Side-chain preferences of a minibinder for a Phytoplasma NifU domain

The site on the target, the N-terminal domain of a Phytoplasma NifU iron-sulfur cluster assembly protein, mixes aromatic and aliphatic side chains with charged ones across helices and loops. A binder must cover the nonpolar surface without stranding the polar groups beside it. All structures and outcomes described here are computed, and none has been measured in an experiment.

Target sequence: MPERNKMFDAKKHEIIMKHYHNPQNQTDVRLPGYIPFEKQTSYCGDKVIIQLKCDNNKIIDIKYEANICSICVASASVMSVYLQHLTKTQTLNKINHFMAMVQNQTYDSTLLNSDLKSFDIVYQLPGKINCVLLPWQTLQEFLLG

Starting binder, 68 residues: DRLERAFRYFYDNPYSREGRRAARILYRERRYLGFRSFDDYLRYLRELVRVGKRAGLSARELYRLYLP

Predicted starting complex, target first:
């Protein structure tokens, strides 16, 4: 029944735990040829630094450093894996739908693969929503600026 | 830190009477987590601990990942 499915999905939790435990594309060093940018929240000092490599208006590679909560690391890890090789417009579209999903808003599920959709459990954890959104907001703000 | 200590105790004793009491402390302090009843929350926490242990996460790591 829907309440039981909403309460716990072991596969989705395992995907999030995997990206926390073995984060992809995390780095603490400045990489030549990458454009660095960052966002820091005013309330808790949470900070995400993203380093982006672009070629011909496409994202080639995404690296990040996250000096904040554990779920932000997992969120940045999945973002860094699944937003590569997209144009600016494609990237912004996928960001909008991921953020809508996390906030329990209408979104196009065909734009998000199963690993990204694992983060839909976060709506049940309202204190974690902003942490999950932070890396995505950081990239969104850079692309729109 | 009372909430983290309660979770550590629950993590080690999720099916005990004292573990249930620890879960109630967490439930009362986390009323905005979207669970409709304590029994639903307890079931969620037991599953979370089971899966977290299988994934190799310590009580502290699991707490920081999913709780405040």
């Amino acid at each position: 029944m829907p309440e039981r499915n909403k309460m716990f999905d072991a596969k989705k939790h395992e995907i999030i735990m995997k990206h926390y435990h073995n984060p992809q594309n995390q780095t603490d060093v400045r990489l030549p040829g990458y454009i660095p940018f960052e966002k820091q929240t005013s309330y808790c000092g949470d900070k995400v630094i993203i380093q982006l490599k672009c070629d011909n208006n496409k994202i080639i590679d995404i690296k990040y450093e996250a000096n904040i909560c554990s779920i932000c690391v997992a969120s940045a890890s999945v973002m860094s894996v699944y937003l590569q090789h997209l144009t600016k417009t494609q990237t912004l579209n996928k960001i909008n739908h991921f953020m809508a999903m996390v906030q329990n808003q209408t979104y196009d599920s065909t734009l998000l693969n199963s690993d990204l959709k694992s983060f839909d459990i976060v709506y049940q954890l309202p204190g974690k929503i902003n942490c999950v959104l932070l890396p995505w907001q950081t990239l969104q703000e850079f692309l729109l600026g | 830190d009372r909430l983290e200590r309660a979770f550590r105790y629950f993590y080690d004793n999720p099916y005990s009477r004292e573990g249930r009491r620890a879960a109630r402390i967490l439930y009362r302090e986390r009323r905005y987590l979207g669970f409709r009843s304590f029994d639903d929350y307890l079931r969620y926490l037991r599953e979370l601990v089971r899966v977290g242990k299988r994934a190799g996460l310590s009580a502290r790591e699991l707490y920081r990942l999913y709780l405040p």

The starting binder lays helix 3 against target Phe8, Ala10, Glu14 and Met17, and helix 4 against target His13, Met17, Tyr20, Ser70 and Ile71. A binder loop reaches target Leu125 and Pro126. Every substitution is in the binder, and each mutant is built from and compared with the best design so far, the incumbent.

Y32F/Y66F comes out ahead in the prediction and becomes the incumbent. In helix 4, binder Phe66 gives up the tyrosine's hydrogen bond to the target His13 backbone and its Leu125 contact, but keeps His13 and Met17 and adds Ile16. Binder Phe32 loosens its loop contact with target Pro126. A ring without a hydroxyl may suit the largely nonpolar surroundings of position 66, although the two substitutions are not separated.

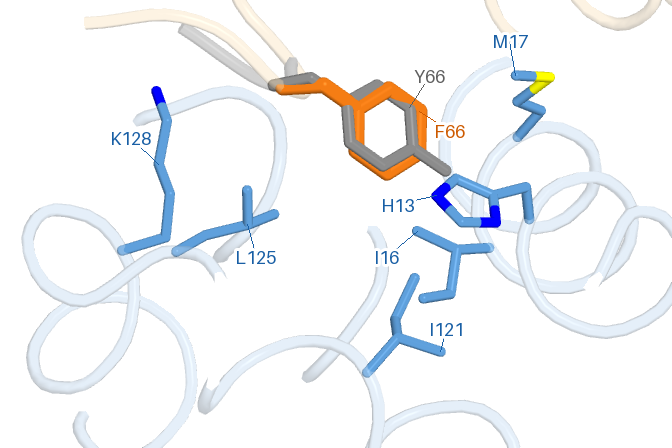
Y66F near target His13, Ile16, Met17 and Leu125, with the old side chain gray, the new one orange and target residues blue. Throughout, dashed lines are the polar contacts of just the one model drawn; a bond that most other predictions lack is treated as absent in the text.

G52Y ranks far lower, and the model cannot place it reliably on the target. Binder Gly52 in helix 3 only grazes target Met17, so there is probably no room for a ring at this spot.

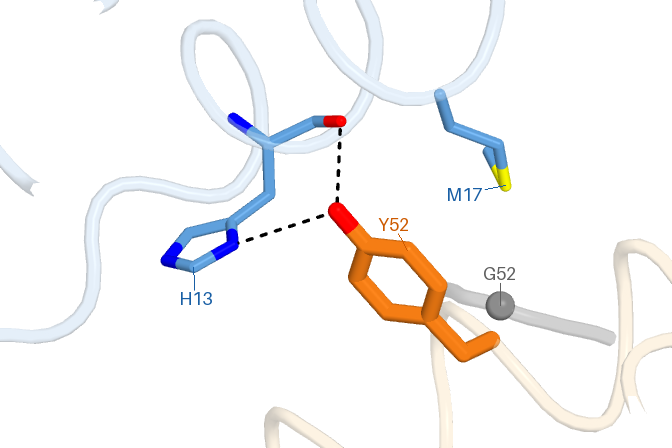
G52Y with target His13 and Met17.

With V51Y, computed binding goes down. Binder Val51 in helix 3 touches target Phe8, Ala10, Glu14 and Met17; tyrosine keeps all but Met17, while binder Leu57 gains target Tyr20. The compact valine appears to fit against the methionine better than a long ring does.

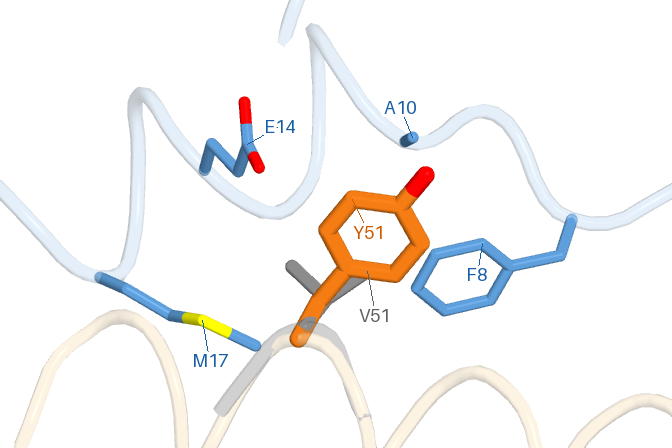
V51Y with target Phe8, Ala10, Glu14 and Met17.

Y44H/E47R/R54S/F66L is computed to be strongly unfavorable and has no dependable bound structure. It removes binder Arg54's salt bridge to target Glu14, replaces the binder's Tyr44 and Glu47 beside target Phe8, and takes away the ring at position 66. Any of these could be responsible.

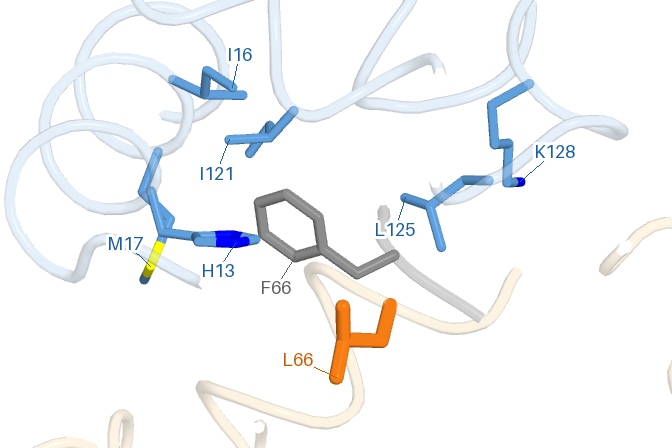
F66L with target His13, Ile16, Met17 and Leu125.

E47F ranks higher and is carried forward. Binder Glu47 in helix 3 touches only target Phe8, whereas phenylalanine also covers Asp9, Ala10 and His13. The binder's Phe35 and Arg43 take over from Leu48 and Val51 at target Phe8, and its Tyr44 reaches target Met7. A neutral ring plausibly suits this patch, offering a broad face where a carboxylate would be costly to bury.

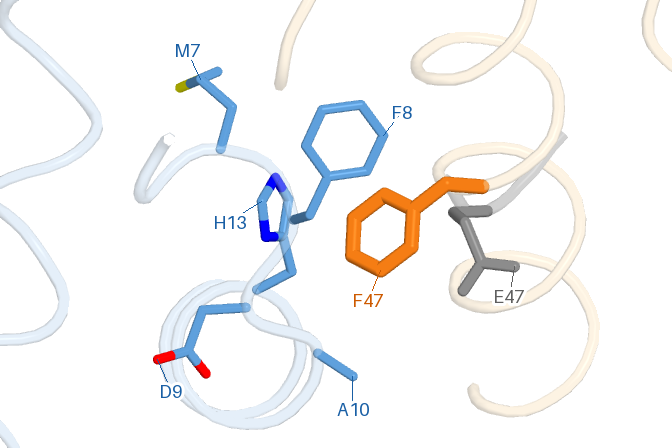
E47F with target Met7, Phe8, Asp9, Ala10 and His13.

D40E/L48V/E61Q/L65R falls far behind in the prediction, with its position on the target uncertain. Binder Asp40 and Leu48 are marginal contacts, and Glu61 rests on target Tyr20. Binder Leu65 sits among target Met17, Tyr20, Ser70 and Ile71, a mostly nonpolar setting that makes the arginine a likely but unproven culprit.

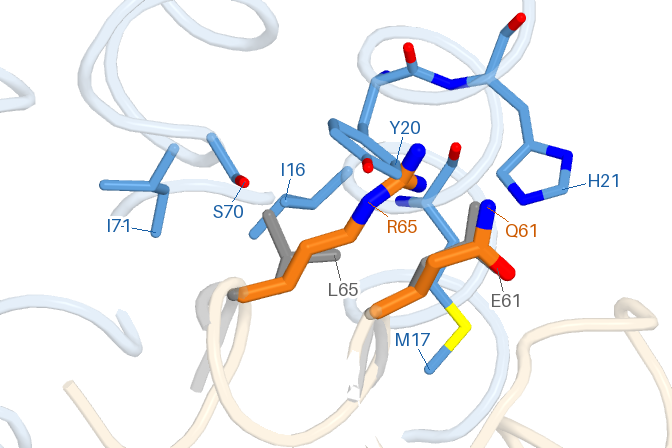
L65R/E61Q, laid onto the earlier design's pose, with target Met17, Tyr20, His21 and Ile71.

Computed binding also drops sharply for L33E/F47W/E61R/F66L, which yields no trustworthy complex. It puts a charge on the binder loop beside target Tyr123 and Pro126, reverses another beside target Tyr20, enlarges the ring at position 47 and removes the one at 66. Their individual effects are unknown.

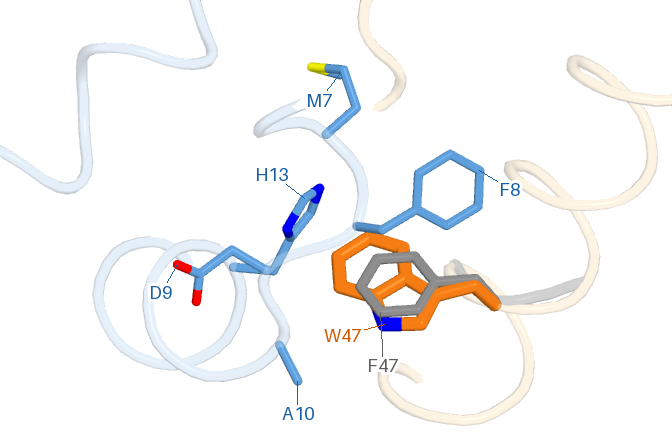
F47W, laid onto the earlier design's pose, with target Phe8, Asp9, Ala10 and His13.

L33K ranks about level with the incumbent, which stays. In the binder loop, lysine keeps the leucine's contact with target Tyr123 but loses Pro126 and a backbone hydrogen bond to Gln124. Binder Phe32 closes on target Pro126, which may compensate.

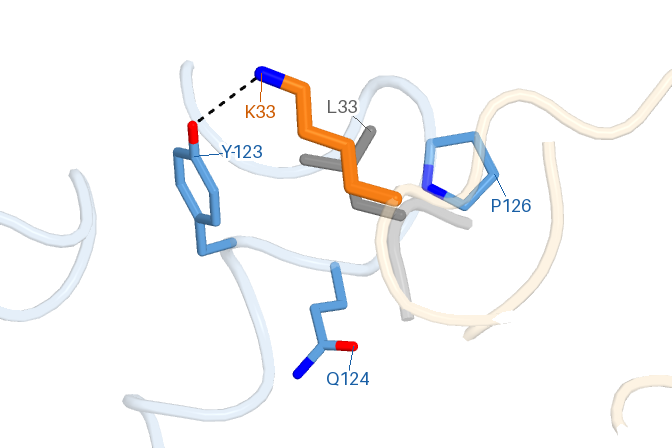
L33K with target Tyr123, Gln124 and Pro126.

Y27F/R36D/A55E/P68N is computed to be favorable and becomes the incumbent. Binder positions 27 and 36 make no lasting target contact before or after. Unlike proline, Asn68 at the binder's end hydrogen-bonds to target Lys128, while binder Leu67 loses its backbone bond to that residue. In helix 3, binder Glu55 keeps the alanine's contact with target Met17 and takes over Val51's contact with target Glu14, bringing like charges together. Binder Leu33 gains a backbone hydrogen bond to target Gln124. The new bonds may outweigh the repulsion, but no substitution can be credited alone.

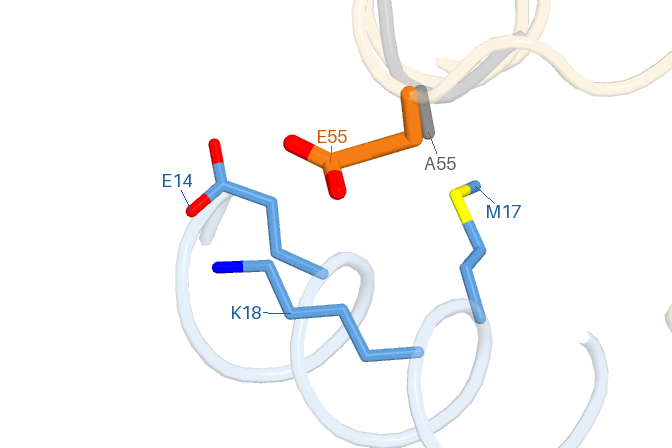
A55E with target Glu14, Met17 and Lys18.

R31I/R43M/E61F/L65M ranks far lower. Binder Met43 and Met65 keep their predecessors' contacts, and position 31 loses only a faint one with target Pro126. Binder Phe61 still meets target Tyr20 but cannot form the glutamate's hydrogen bond to His21. Binder Leu33 loses its bonds to target Gln124 and binder Glu55 leaves target Met17, while Asn68 gains a backbone bond to target Lys128. These shifts only partly explain so large a drop.

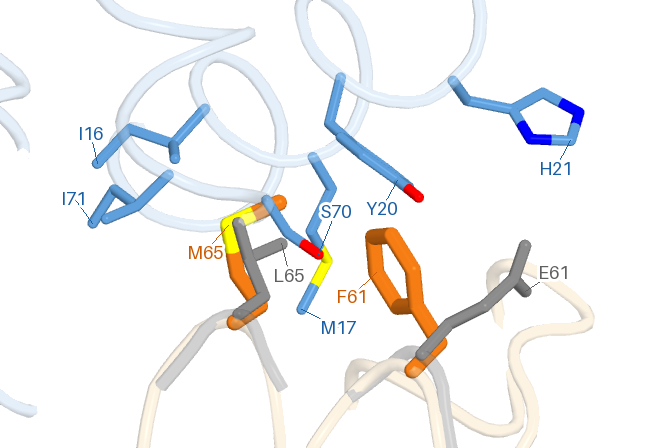
L65M/E61F with target Ile16, Met17, Tyr20, His21 and Ile71.

R43F/V51L/L65W/L67F comes out far behind in the prediction and finds no reliable placement. Binder Val51 and Leu65 both lie against target Met17, so enlarging them may crowd the interface. The new rings at position 43, by target Phe8, and at peripheral position 67 could also contribute.

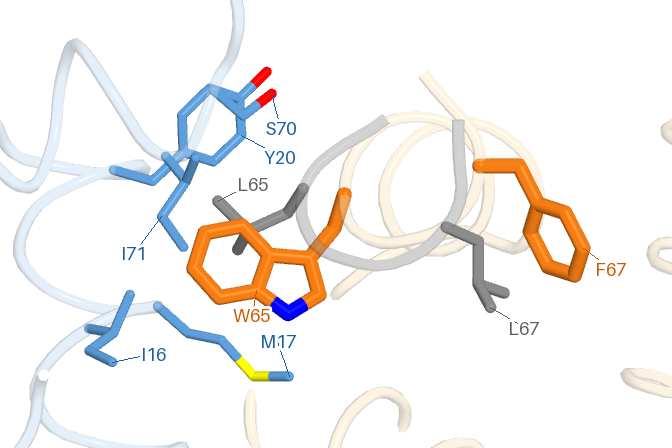
L65W/L67F with target Ile16, Met17, Tyr20 and Ile71.

For R31L/R43K/L48F/F66Y, computed binding goes down steeply and the bound arrangement is unresolved. Binder Leu48 only brushes target His13 and Met17, and a ring there may collide with them or with the restored Tyr66. The changes near target Pro126 and Phe8, at positions 31 and 43, are not tested separately.

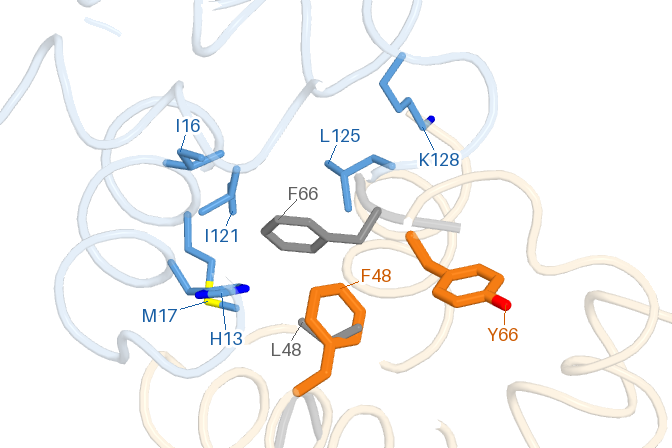
F66Y/L48F, laid onto the earlier design's pose, with target His13, Ile16, Met17 and Leu125.

F32L/Y44S/V51W/E55T is computed to be strongly unfavorable, again without a credible complex. Serine cannot span binder Tyr44's contacts with target Met7, Phe8 and His13, and tryptophan at 51 probably shares tyrosine's poor fit there. Smaller residues at 32 and 55 may also thin the contacts with target Leu125 and Met17, respectively.

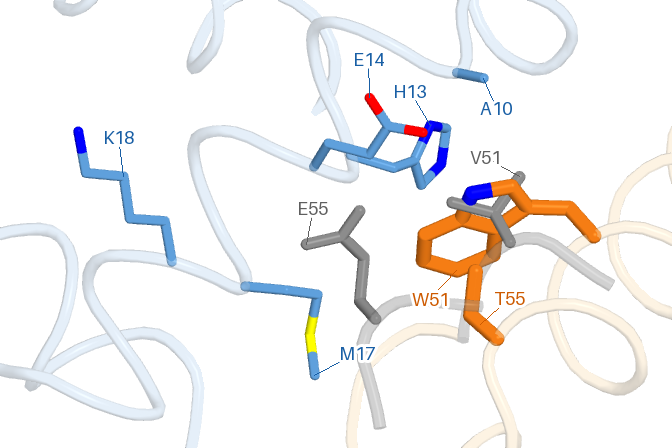
V51W/E55T with target Ala10, His13, Glu14 and Met17.

L57T leaves computed binding essentially unchanged and is not kept. In the loop between binder helices 3 and 4, threonine retains the contacts with target Met17 and His21 and hydrogen-bonds to His21. Binder Glu61 loses its own bond to that histidine, and binder Leu65 loses target Ile16, so the new bond looks more like an exchange than a gain.

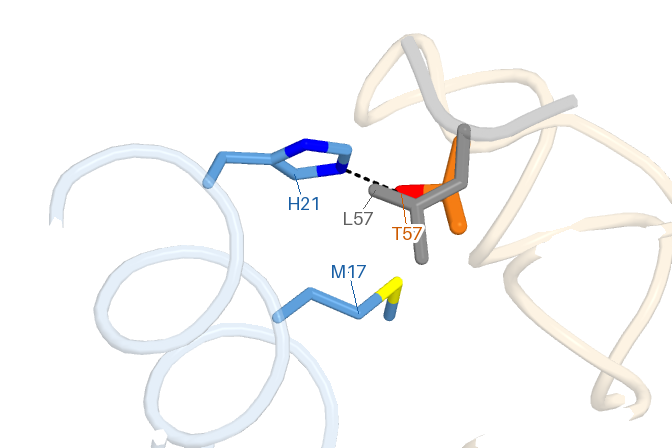
L57T with target Met17 and His21.

F32Y/F47E/F66Y/L67F ranks lower. Binder Glu47 retreats to target Phe8 alone, Tyr66 trades target Ile16 for a hydrogen bond to His13, and Tyr32 loses target Pro126. Position 67 stays marginal, and the binder's Glu61 and Asn68 lose their hydrogen bonds. Restoring the starting residues at 32, 47 and 66 thus appears to undo the earlier gains.

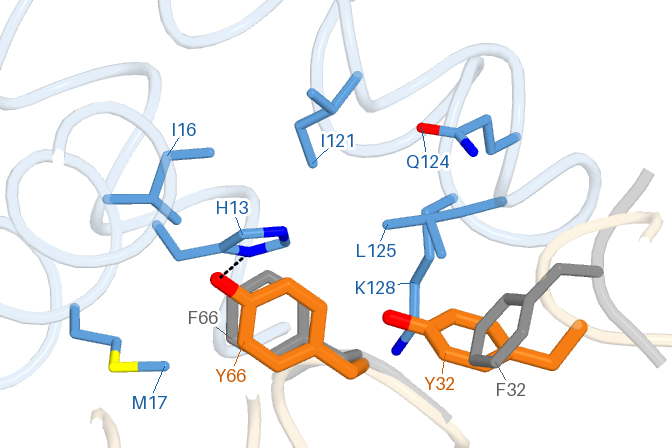
F66Y/F32Y with target His13, Ile16, Met17, Gln124 and Leu125.

F47G comes out behind in the prediction. Glycine loses target Asp9, Ala10 and His13 and scarcely reaches Phe8, and the binder's Leu48 and Val51 return to that target ring as Arg43 leaves it. Because glycine is also uncharged, the benefit of Phe47 probably goes beyond removing a carboxylate to the surface it covers, though glycine may weaken the helix too.

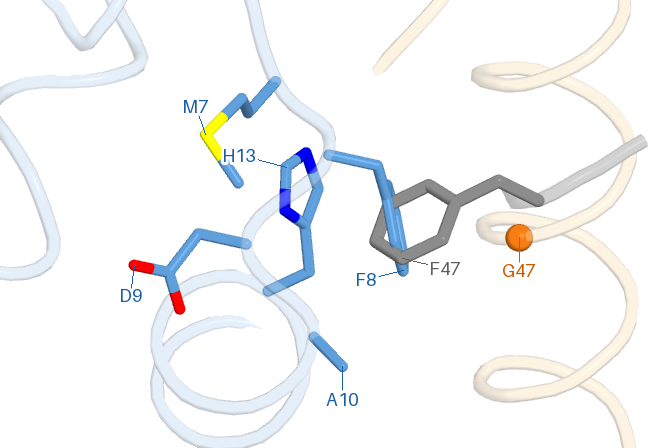
F47G with target Phe8, Asp9, Ala10 and His13.

E55Y/L67H is computed to be unfavorable. Binder Tyr55 removes the like-charge pairing with target Glu14 and contacts Met17 and Lys18, while binder His67 only skims target Lys128. The binder's Glu61 and Asn68 lose their hydrogen bonds to target His21 and Lys128, respectively, which may offset any relief from repulsion.

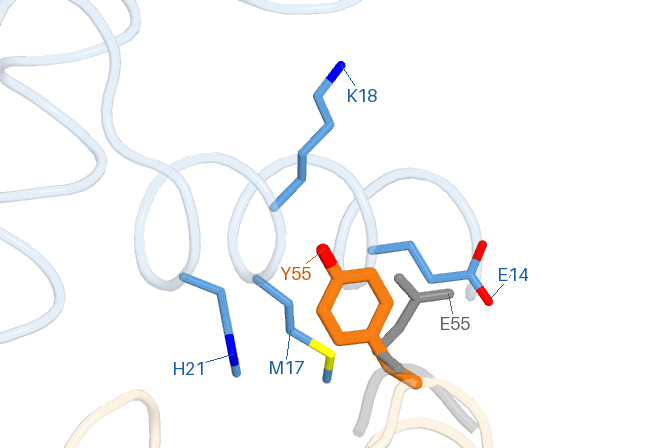
E55Y with target Glu14, Met17, Lys18 and His21.

L67F ranks about the same as the incumbent and is not adopted. Both side chains lie at the edge of the interface, at the end of binder helix 4 near target Lys128. Binder Phe66 loses target Ile16 and Asn68 loses its bond to target Lys128, so neither contact seems indispensable. This substitution alone is also unlikely to explain the earlier drops that included it.

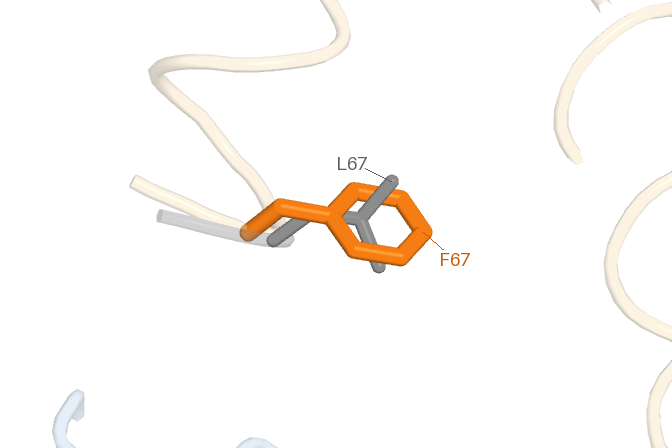
L67F, with no target residue close enough to be drawn.

With R30Q/L33F/L65A/L67A, computed binding goes down a long way. Binder Ala65 keeps target Tyr20 but loses the leucine's side-chain contacts with Ile16, Met17, Ser70 and Ile71. Binder Phe33 moves from target Tyr123 and Gln124 to Leu125, forfeiting its hydrogen bonds, and position 30 loses a faint touch on target Pro126. New backbone bonds from binder positions 61, 65 and 67 do not make up the difference. The space vacated at 65 is a plausible cause, though it is not isolated.

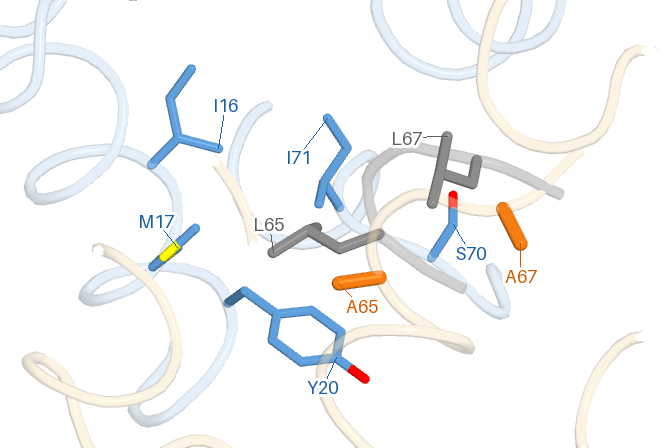
L65A/L67A with target Ile16, Met17, Tyr20, Ser70 and Ile71.

The best design overall carries Y27F/Y32F/R36D/E47F/A55E/Y66F/P68N. It ranks far higher than the start, and its interface is predicted with confidence.

Final binder: DRLERAFRYFYDNPYSREGRRAARILFRERRFLGFDSFDDYLRYLRFLVRVGKREGLSARELYRLFLN

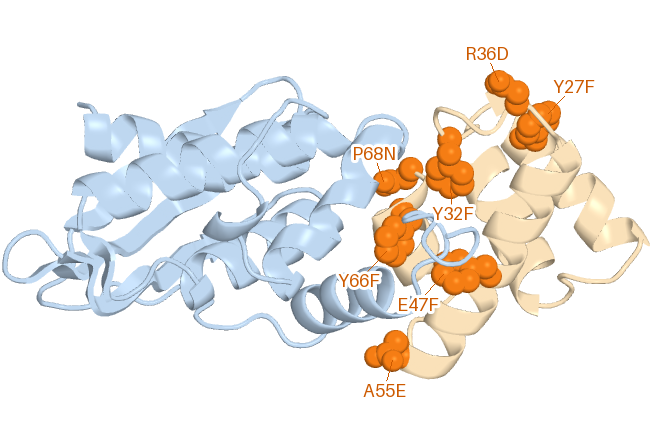
The whole final complex, with the target pale blue, the binder pale orange and the side chains that differ from the start as orange spheres.

The predictions favor a binder that covers the target's Phe8 patch and the helical face around Met17 with closely fitted nonpolar side chains. The clearest preference is phenylalanine at binder position 47, across target Phe8, Asp9, Ala10 and His13, with binder Tyr44 alongside. Around target Met17, they favor glycine at 52 and compact valine at 51. Leucine at 65 and phenylalanine at 66 complete that face, although their support comes only from combined substitutions, as does that for phenylalanine at 32.

At the rim, the favored design pairs binder Arg54 with target Glu14, binder Glu61 with target His21, and binder Arg64 and Asn68 with target Lys128. None of these pairs is shown to be essential, and binder positions 33, 57 and 67 each tolerate a different side chain. The predictions argue against bulky rings at 51 or 52, against glutamate or glycine at 47 and, more tentatively, against changing the size or charge of binder Leu65.